The target is an Arm DNA-binding domain-containing protein from Gammaproteobacteria.

Target sequence: MQTKFRFTNAAIKALPAQQREAGATELEFSDTEVIGLKLLSGKSQGSKRFLLRYTLQGKKRSIALGRFGDIDVSQARTIAHKYKAMLAEGIDPVAERDSYKTEPTLSEFFWQTFLPHLKTIGKRSINSDIQRFKHNIEPRFGAMRYRQLKAMDVLQLQSEMVHPNNPQQTAYAPSTANRVLAQLKTMGSYAVRWGILDTNEAAKIKLLKKDNARTSF

Starting minibinder sequence: SAEAALFAFADRLPSRDAYPFIRFWRWLREDGPGAGRDDDESRRELRNMSPEEAFKIFRALMRA

Structure prediction before any mutation:
Amino acid sequence: MQTKFRFTNAAIKALPAQQREAGATELEFSDTEVIGLKLLSGKSQGSKRFLLRYTLQGKKRSIALGRFGDIDVSQARTIAHKYKAMLAEGIDPVAERDSYKTEPTLSEFFWQTFLPHLKTIGKRSINSDIQRFKHNIEPRFGAMRYRQLKAMDVLQLQSEMVHPNNPQQTAYAPSTANRVLAQLKTMGSYAVRWGILDTNEAAKIKLLKKDNARTSF
Amino acid sequence: SAEAALFAFADRLPSRDAYPFIRFWRWLREDGPGAGRDDDESRRELRNMSPEEAFKIFRALMRA
Repeated sequence: MQTKFRFTNAAIKALPAQQREAGATELEFSDTEVIGLKLLSGKSQGSKRFLLRYTLQGKKRSIALGRFGDIDVSQARTIAHKYKAMLAEGIDPVAERDSYKTEPTLSEFFWQTFLPHLKTIGKRSINSDIQRFKHNIEPRFGAMRYRQLKAMDVLQLQSEMVHPNNPQQTAYAPSTANRVLAQLKTMGSYAVRWGILDTNEAAKIKLLKKDNARTSF
Repeated sequence: SAEAALFAFADRLPSRDAYPFIRFWRWLREDGPGAGRDDDESRRELRNMSPEEAFKIFRALMRA
């Protein structure tokens, strides 16, 4: 029986059940079109699955792509190509897939998700959001896991912006601090919507009041 | 646009799937170096893929 052939949905579907051998765990078939793409066939019905075998740093590794029936040959090849491109960059596909399950840092959320979303809704002043994040948010909170950001941290940022502890720093105007807080509130709302946060901690902090009569010196 | 459709679809997902799927979908559509002419059909398929179809692939991958 030929174990290396050009995969087609029909050929994989037609792989005969009589090819099962007593004691064998799975039969492995190789695609001739995408090097490293395998089909593993075990017991009959629902036992056909796609796998990508690869070598990284001299070690043989594999990553599951899904069952035949849940995905087809074209979809399996598409994912295999994406993973092979990562391997050409020296990136392990398993590590990348597992990273989707990791809680994001604030920087990861902003650059990889929030900013792309702002672009889709056509927000006009996206550059202002970028500069605010880079200068006022990211240095303090960017490396934190987003779930670890608490209302007290946000309050401390607000206070330090308008009443800096370092006398060499120029205090920000209340309106500038309010724009930073508003951005954190908006980010938090989307993070709750998308399941990153249980609670929008920034929403607990009030904007600074504007008192023209009292602050007109 | 395809990204607008992504975020609209993600808003209808269970919360636990939304963020991971947004990252997966954006990765899936991202062109990488070395993705040359040998995968032109795959790249066309990705450009035309709906968020619903991509979510089926996502679920298959996360189940495996």

All structures and binding effects described here were computed, not measured.

The first candidate, Leu61Ile in the binder's fourth helix, left predicted binding unchanged. Leucine had packed against target Leu65 and Ile79. Isoleucine kept only Ile79, while binder Met62 picked up target Lys101. Either hydrophobic side chain seemed acceptable, and the starting sequence remained the working design.

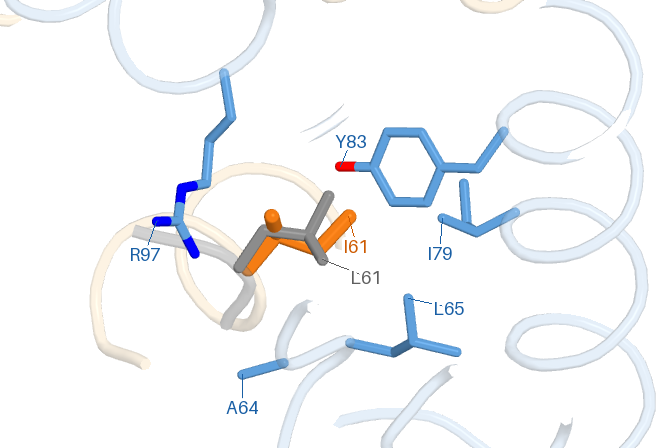
Leu61Ile near target Leu65 and Ile79, with the old side chain gray, the new one orange and target residues blue. These views use one predicted model apiece and draw its polar contacts as dashes; the description keeps to bonds found in a majority of the models.

Phe7His, in the first helix, produced a large predicted loss. Phenylalanine had rested against target Pro116, His117, Thr120 and Trp194, whereas histidine only grazed Thr120. Binder Asp11 also lost its hydrogen bond to target Trp194. The smaller, more polar ring probably could not cover this patch or support the neighboring contacts.

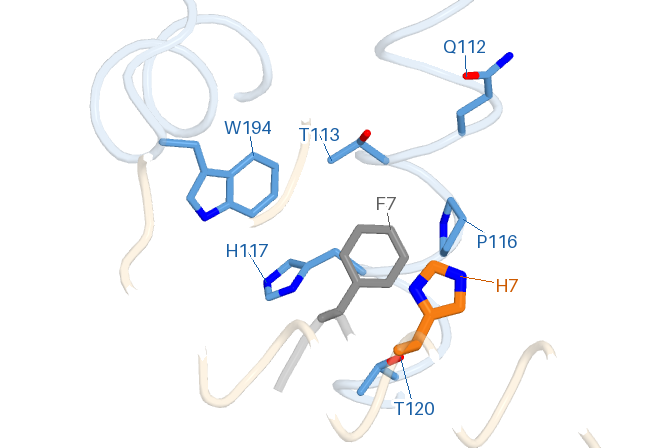
Phe7His beside target Pro116, His117, Thr120 and Trp194.

With Glu3Ser+Phe24Gly+Pro33Lys+Ser42Asn, predicted affinity fell sharply. Ser3 and Asn42 packed against target Thr120 and Thr78, respectively, and Lys33 formed a salt bridge with target Glu89. Gly24, however, gave up the phenylalanine's packing on target Tyr100. Glycine also tends to destabilize a helix, making it a plausible but unproven cause.

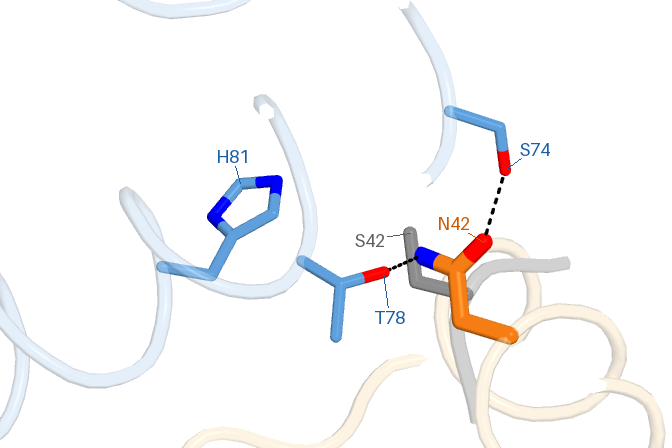
Ser42Asn near target Ser74, Thr78 and His81.

Pro20Lys+Arg23Leu+Phe24Met+Leu46Phe reduced predicted binding. In the second helix, Arg23 had hydrogen-bonded to target Gln112 and the Ser99 backbone while lying against Tyr100. Leucine cannot make such side-chain bonds, and neither Lys20 nor Met24 held a lasting contact. Phe46 reached target Gln75 as well as Thr78, but this apparently did not offset the retreat from Tyr100.

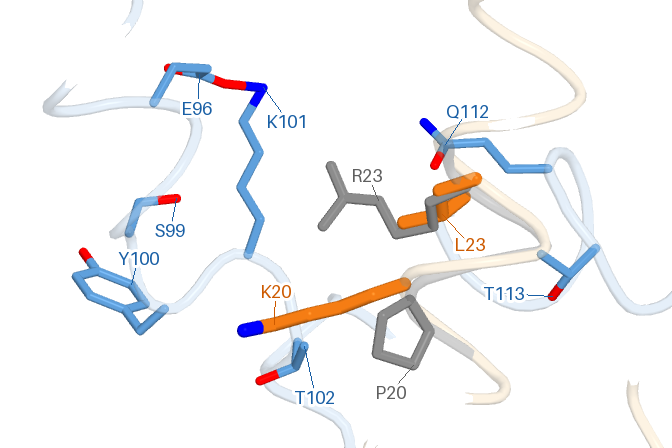
Arg23Leu and Pro20Lys near target Ser99, Tyr100 and Gln112.

Lys56Arg had a neutral predicted effect. Neither side chain at this fourth-helix position engaged the target consistently, so exchanging one positive residue for another likely mattered little.

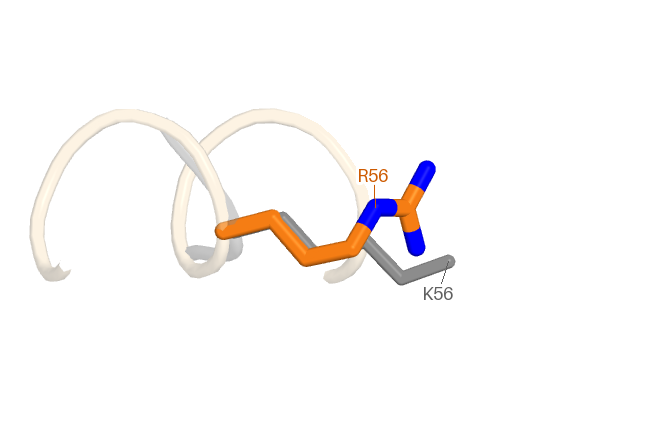
Lys56Arg, with no target residue near enough to be drawn.

A large predicted loss followed Asp11Arg+Ser15Arg+Tyr19Trp+Pro20Arg. Arg11 replaced a salt bridge to target Arg193 with packing and a backbone hydrogen bond, bringing like charges together. Arg15 paired with target Asp198 but crowded the positive Arg147. Trp19 spread over more surface yet lost the backbone bond to target Trp194, and Arg20 bonded to the backbone of target Tyr100 and Lys101. Meanwhile, binder Phe7 lost most of its packing. The new contacts may have come at the expense of more valuable ones.

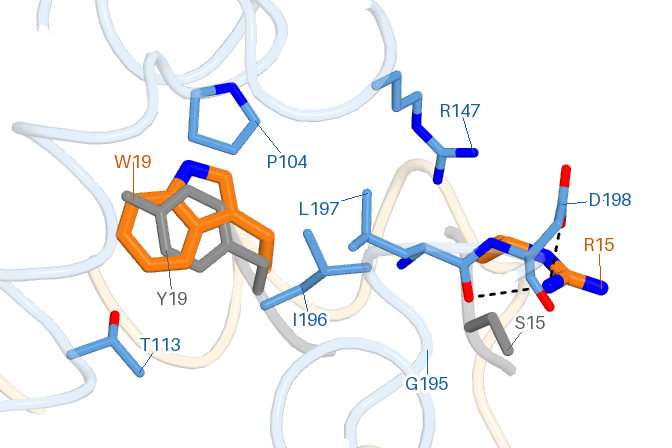
Tyr19Trp and Ser15Arg among target Pro104, Thr113, Arg147 and Asp198.

For Ala4Ser+Phe7Arg+Ala18Ser+Glu45Ser, the predicted effect was strongly negative. No reliable binding arrangement emerged, so the new contacts could not be read. Binder Phe7 and Ala18 had both packed against target Trp194, and making them charged or polar may have undermined that hydrophobic site.

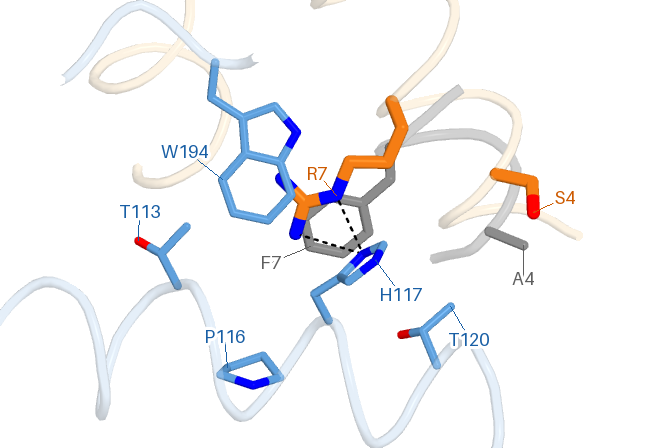
Phe7Arg and Ala4Ser with target Pro116, His117, Thr120 and Trp194.

Predicted binding was unchanged by Phe7Tyr+Ser42Ala+Glu45Thr+Glu53Ile. Tyrosine retained packing against target His117, Thr120 and Trp194, suggesting that a large aromatic ring suits position 7. Ala42 drew back from target Thr78, while Thr45 traded a hydrogen bond to Ser74 for packing on Gln75 and Thr78. Ile53 lost the bond to target Gln75. These polar contacts seemed replaceable, though gains and losses may have canceled.

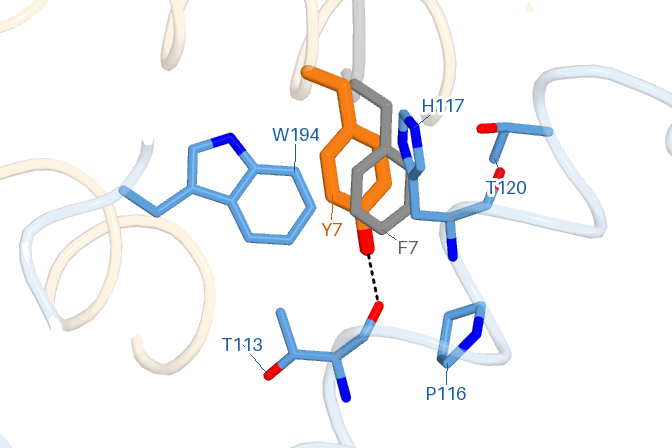
Phe7Tyr beside target His117, Thr120 and Trp194.

Predicted affinity fell with Tyr19Trp+Glu45Ser. Tryptophan preserved tyrosine's packing on target Pro104, Thr113 and Ile196 and the backbone bond to Trp194, and added a hydrogen bond to Thr113. Ser45 lost the bond to target Ser74 with nothing in exchange, unlike the earlier threonine. Either that loss or the bulkier ring could have been responsible.

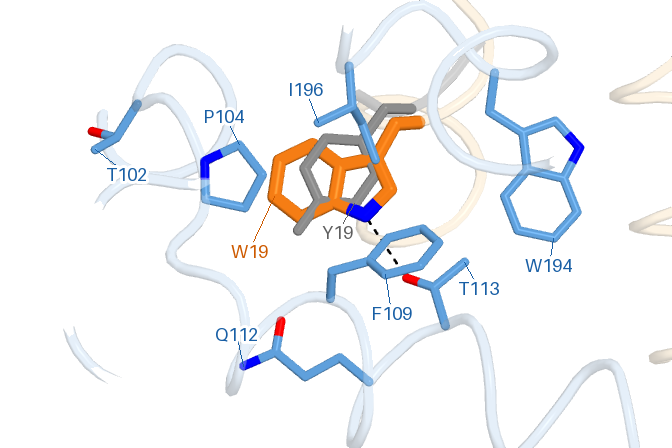
Tyr19Trp among target Pro104, Thr113, Trp194 and Ile196.

Ser15Gly+Arg26Gln+Glu30Ser+Gly32Ser brought a predicted gain. Gly15 formed a backbone hydrogen bond with target Gly195, perhaps because having no side chain allowed a closer approach. Gln26 kept arginine's bond to the target Gln112 backbone but not its packing on Pro116. In the following loop, Ser30 kept the backbone bond to target Lys82 and added a side-chain bond, while Ser32 brushed Lys82 and Ala85. No single change could be credited, and all four entered the working design.

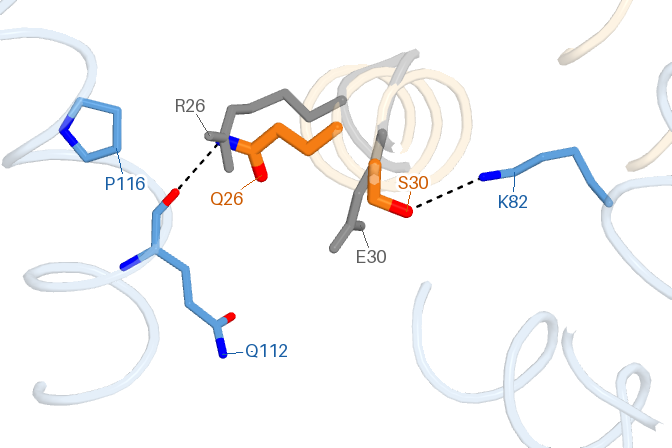
Arg26Gln and Glu30Ser near target Lys82, Gln112 and Pro116.

Ala4Asn+Phe7Thr+Gly15Val+Arg16His greatly reduced predicted binding relative to this new working design. Threonine made only glancing contact where phenylalanine had packed, and binder Asp11 again lost its bond to target Trp194. Val15 gave up the backbone bond to target Gly195, and Asn4 and His16 found no stable partners. The result fitted a need for a large ring at position 7, although the other changes may have contributed.

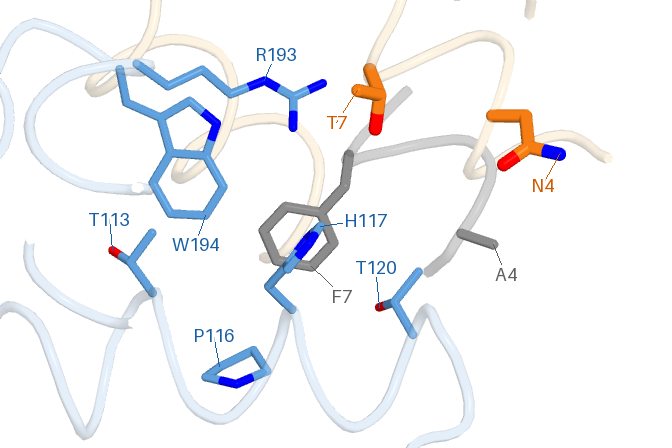
Phe7Thr and Ala4Asn near target His117, Thr120, Arg193 and Trp194.

Lys56Arg, tried in the updated background, made no difference to predicted affinity. The side chain still had no persistent partner on the target, and lysine stayed.

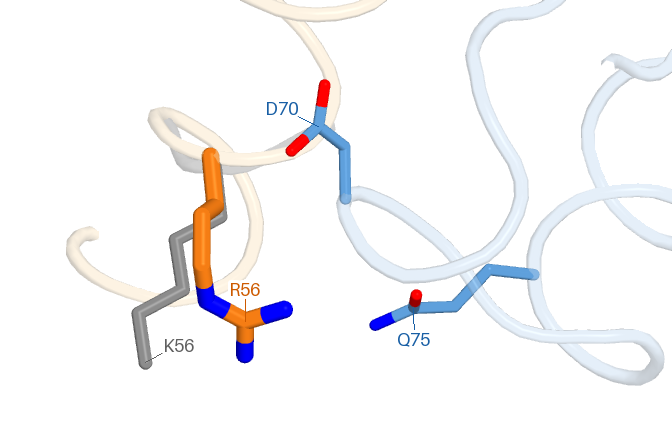
Lys56Arg with target Asp70 and Gln75.

With Ser42Val+Glu45Arg in the third helix, predicted affinity rose. Serine had packed against target Thr78, whereas valine met His81, a contact that binder Asp39 lost. Arg45 hydrogen-bonded to target Ser74 as glutamate had, despite the opposite charge. Valine's nonpolar surface may have suited the histidine ring, but the changes were not tested separately. Both joined the working design.

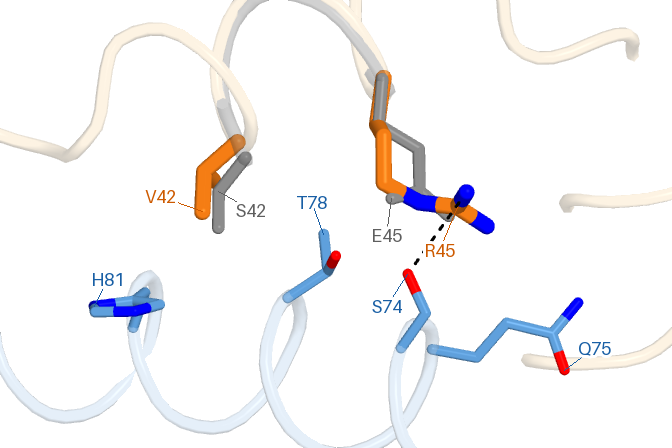
Glu45Arg and Ser42Val facing target Ser74, Thr78 and His81.

Leu46Ile, also in the third helix, improved predicted binding. Both side chains packed against target Thr78 and Lys82, but binder Phe24 now reached target Ile79 as well. Isoleucine branches closer to the backbone, which may have let the surrounding residues settle more snugly. The change was carried forward.

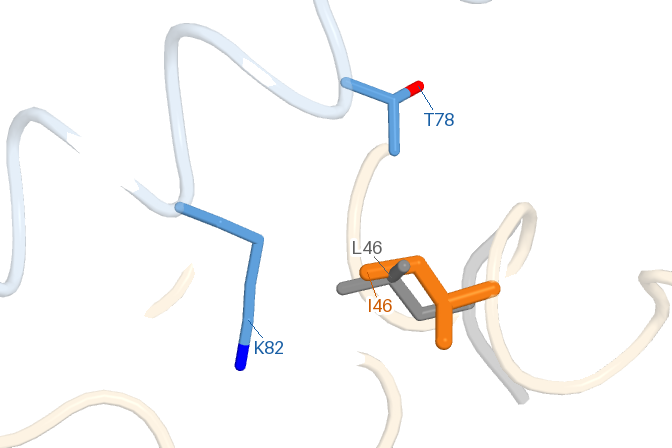
Leu46Ile against target Thr78 and Lys82.

Ala64Gln, at the binder's C-terminus, gave neither a predicted gain nor a loss. Glutamine packed against the target's own Ala64 as alanine had, and binder Phe24 lost its contact with target Ile79. That contact alone therefore probably did not explain the isoleucine's benefit. The working design kept alanine.

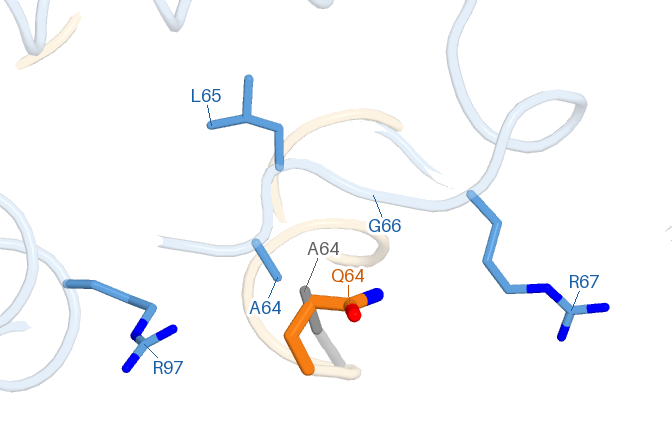
Ala64Gln near target Ala64, Leu65 and Arg67.

The best design carried Ser15Gly+Arg26Gln+Glu30Ser+Gly32Ser+Ser42Val+Glu45Arg+Leu46Ile, with a confidently modelled interface and a large predicted gain over the start.

Its sequence: SAEAALFAFADRLPGRDAYPFIRFWQWLRSDSPGAGRDDDEVRRRIRNMSPEEAFKIFRALMRA

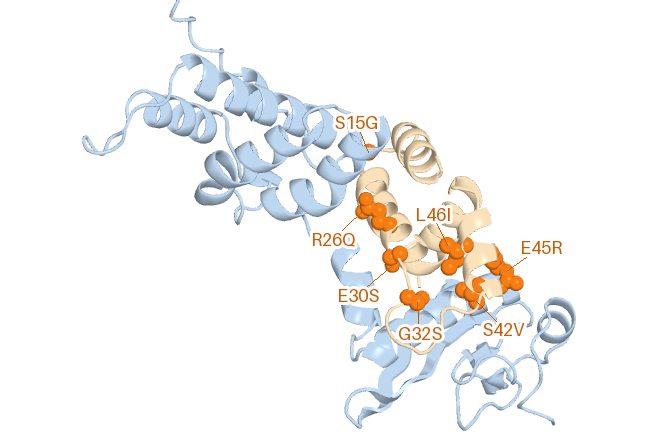
The whole final complex, with the target pale blue, the binder pale orange and side chains that differ from the start as orange spheres.

The predictions favor a large aromatic residue at binder position 7, phenylalanine or tyrosine, against target His117, Thr120 and Trp194. Around it, they favor keeping Asp11 opposite target Arg193, nonpolar Ala18 and Ile22 on target Trp194, and Tyr19 against target Pro104, Thr113 and Ile196. In the middle of the modelled interface, binder Arg23 supplied hydrogen bonds, Phe24 covered target Tyr100, and Trp27, which was never varied, lay across target Ile79, Lys82, Tyr83 and Met86.

The predicted gains came from the surrounding positions: glycine at 15, glutamine at 26 and serines at 30 and 32 as one group, valine at 42 with arginine at 45 as another, and isoleucine at 46 on its own. Binder positions 56, 61 and 64 tolerated the changes tried without predicted benefit.

The predictions argue most clearly against histidine at position 7, and probably other small polar or charged residues there. On evidence from combined changes only, they also disfavor removing Arg23 or Phe24, enlarging Tyr19 to tryptophan, and placing arginines opposite target Arg193 and Arg147.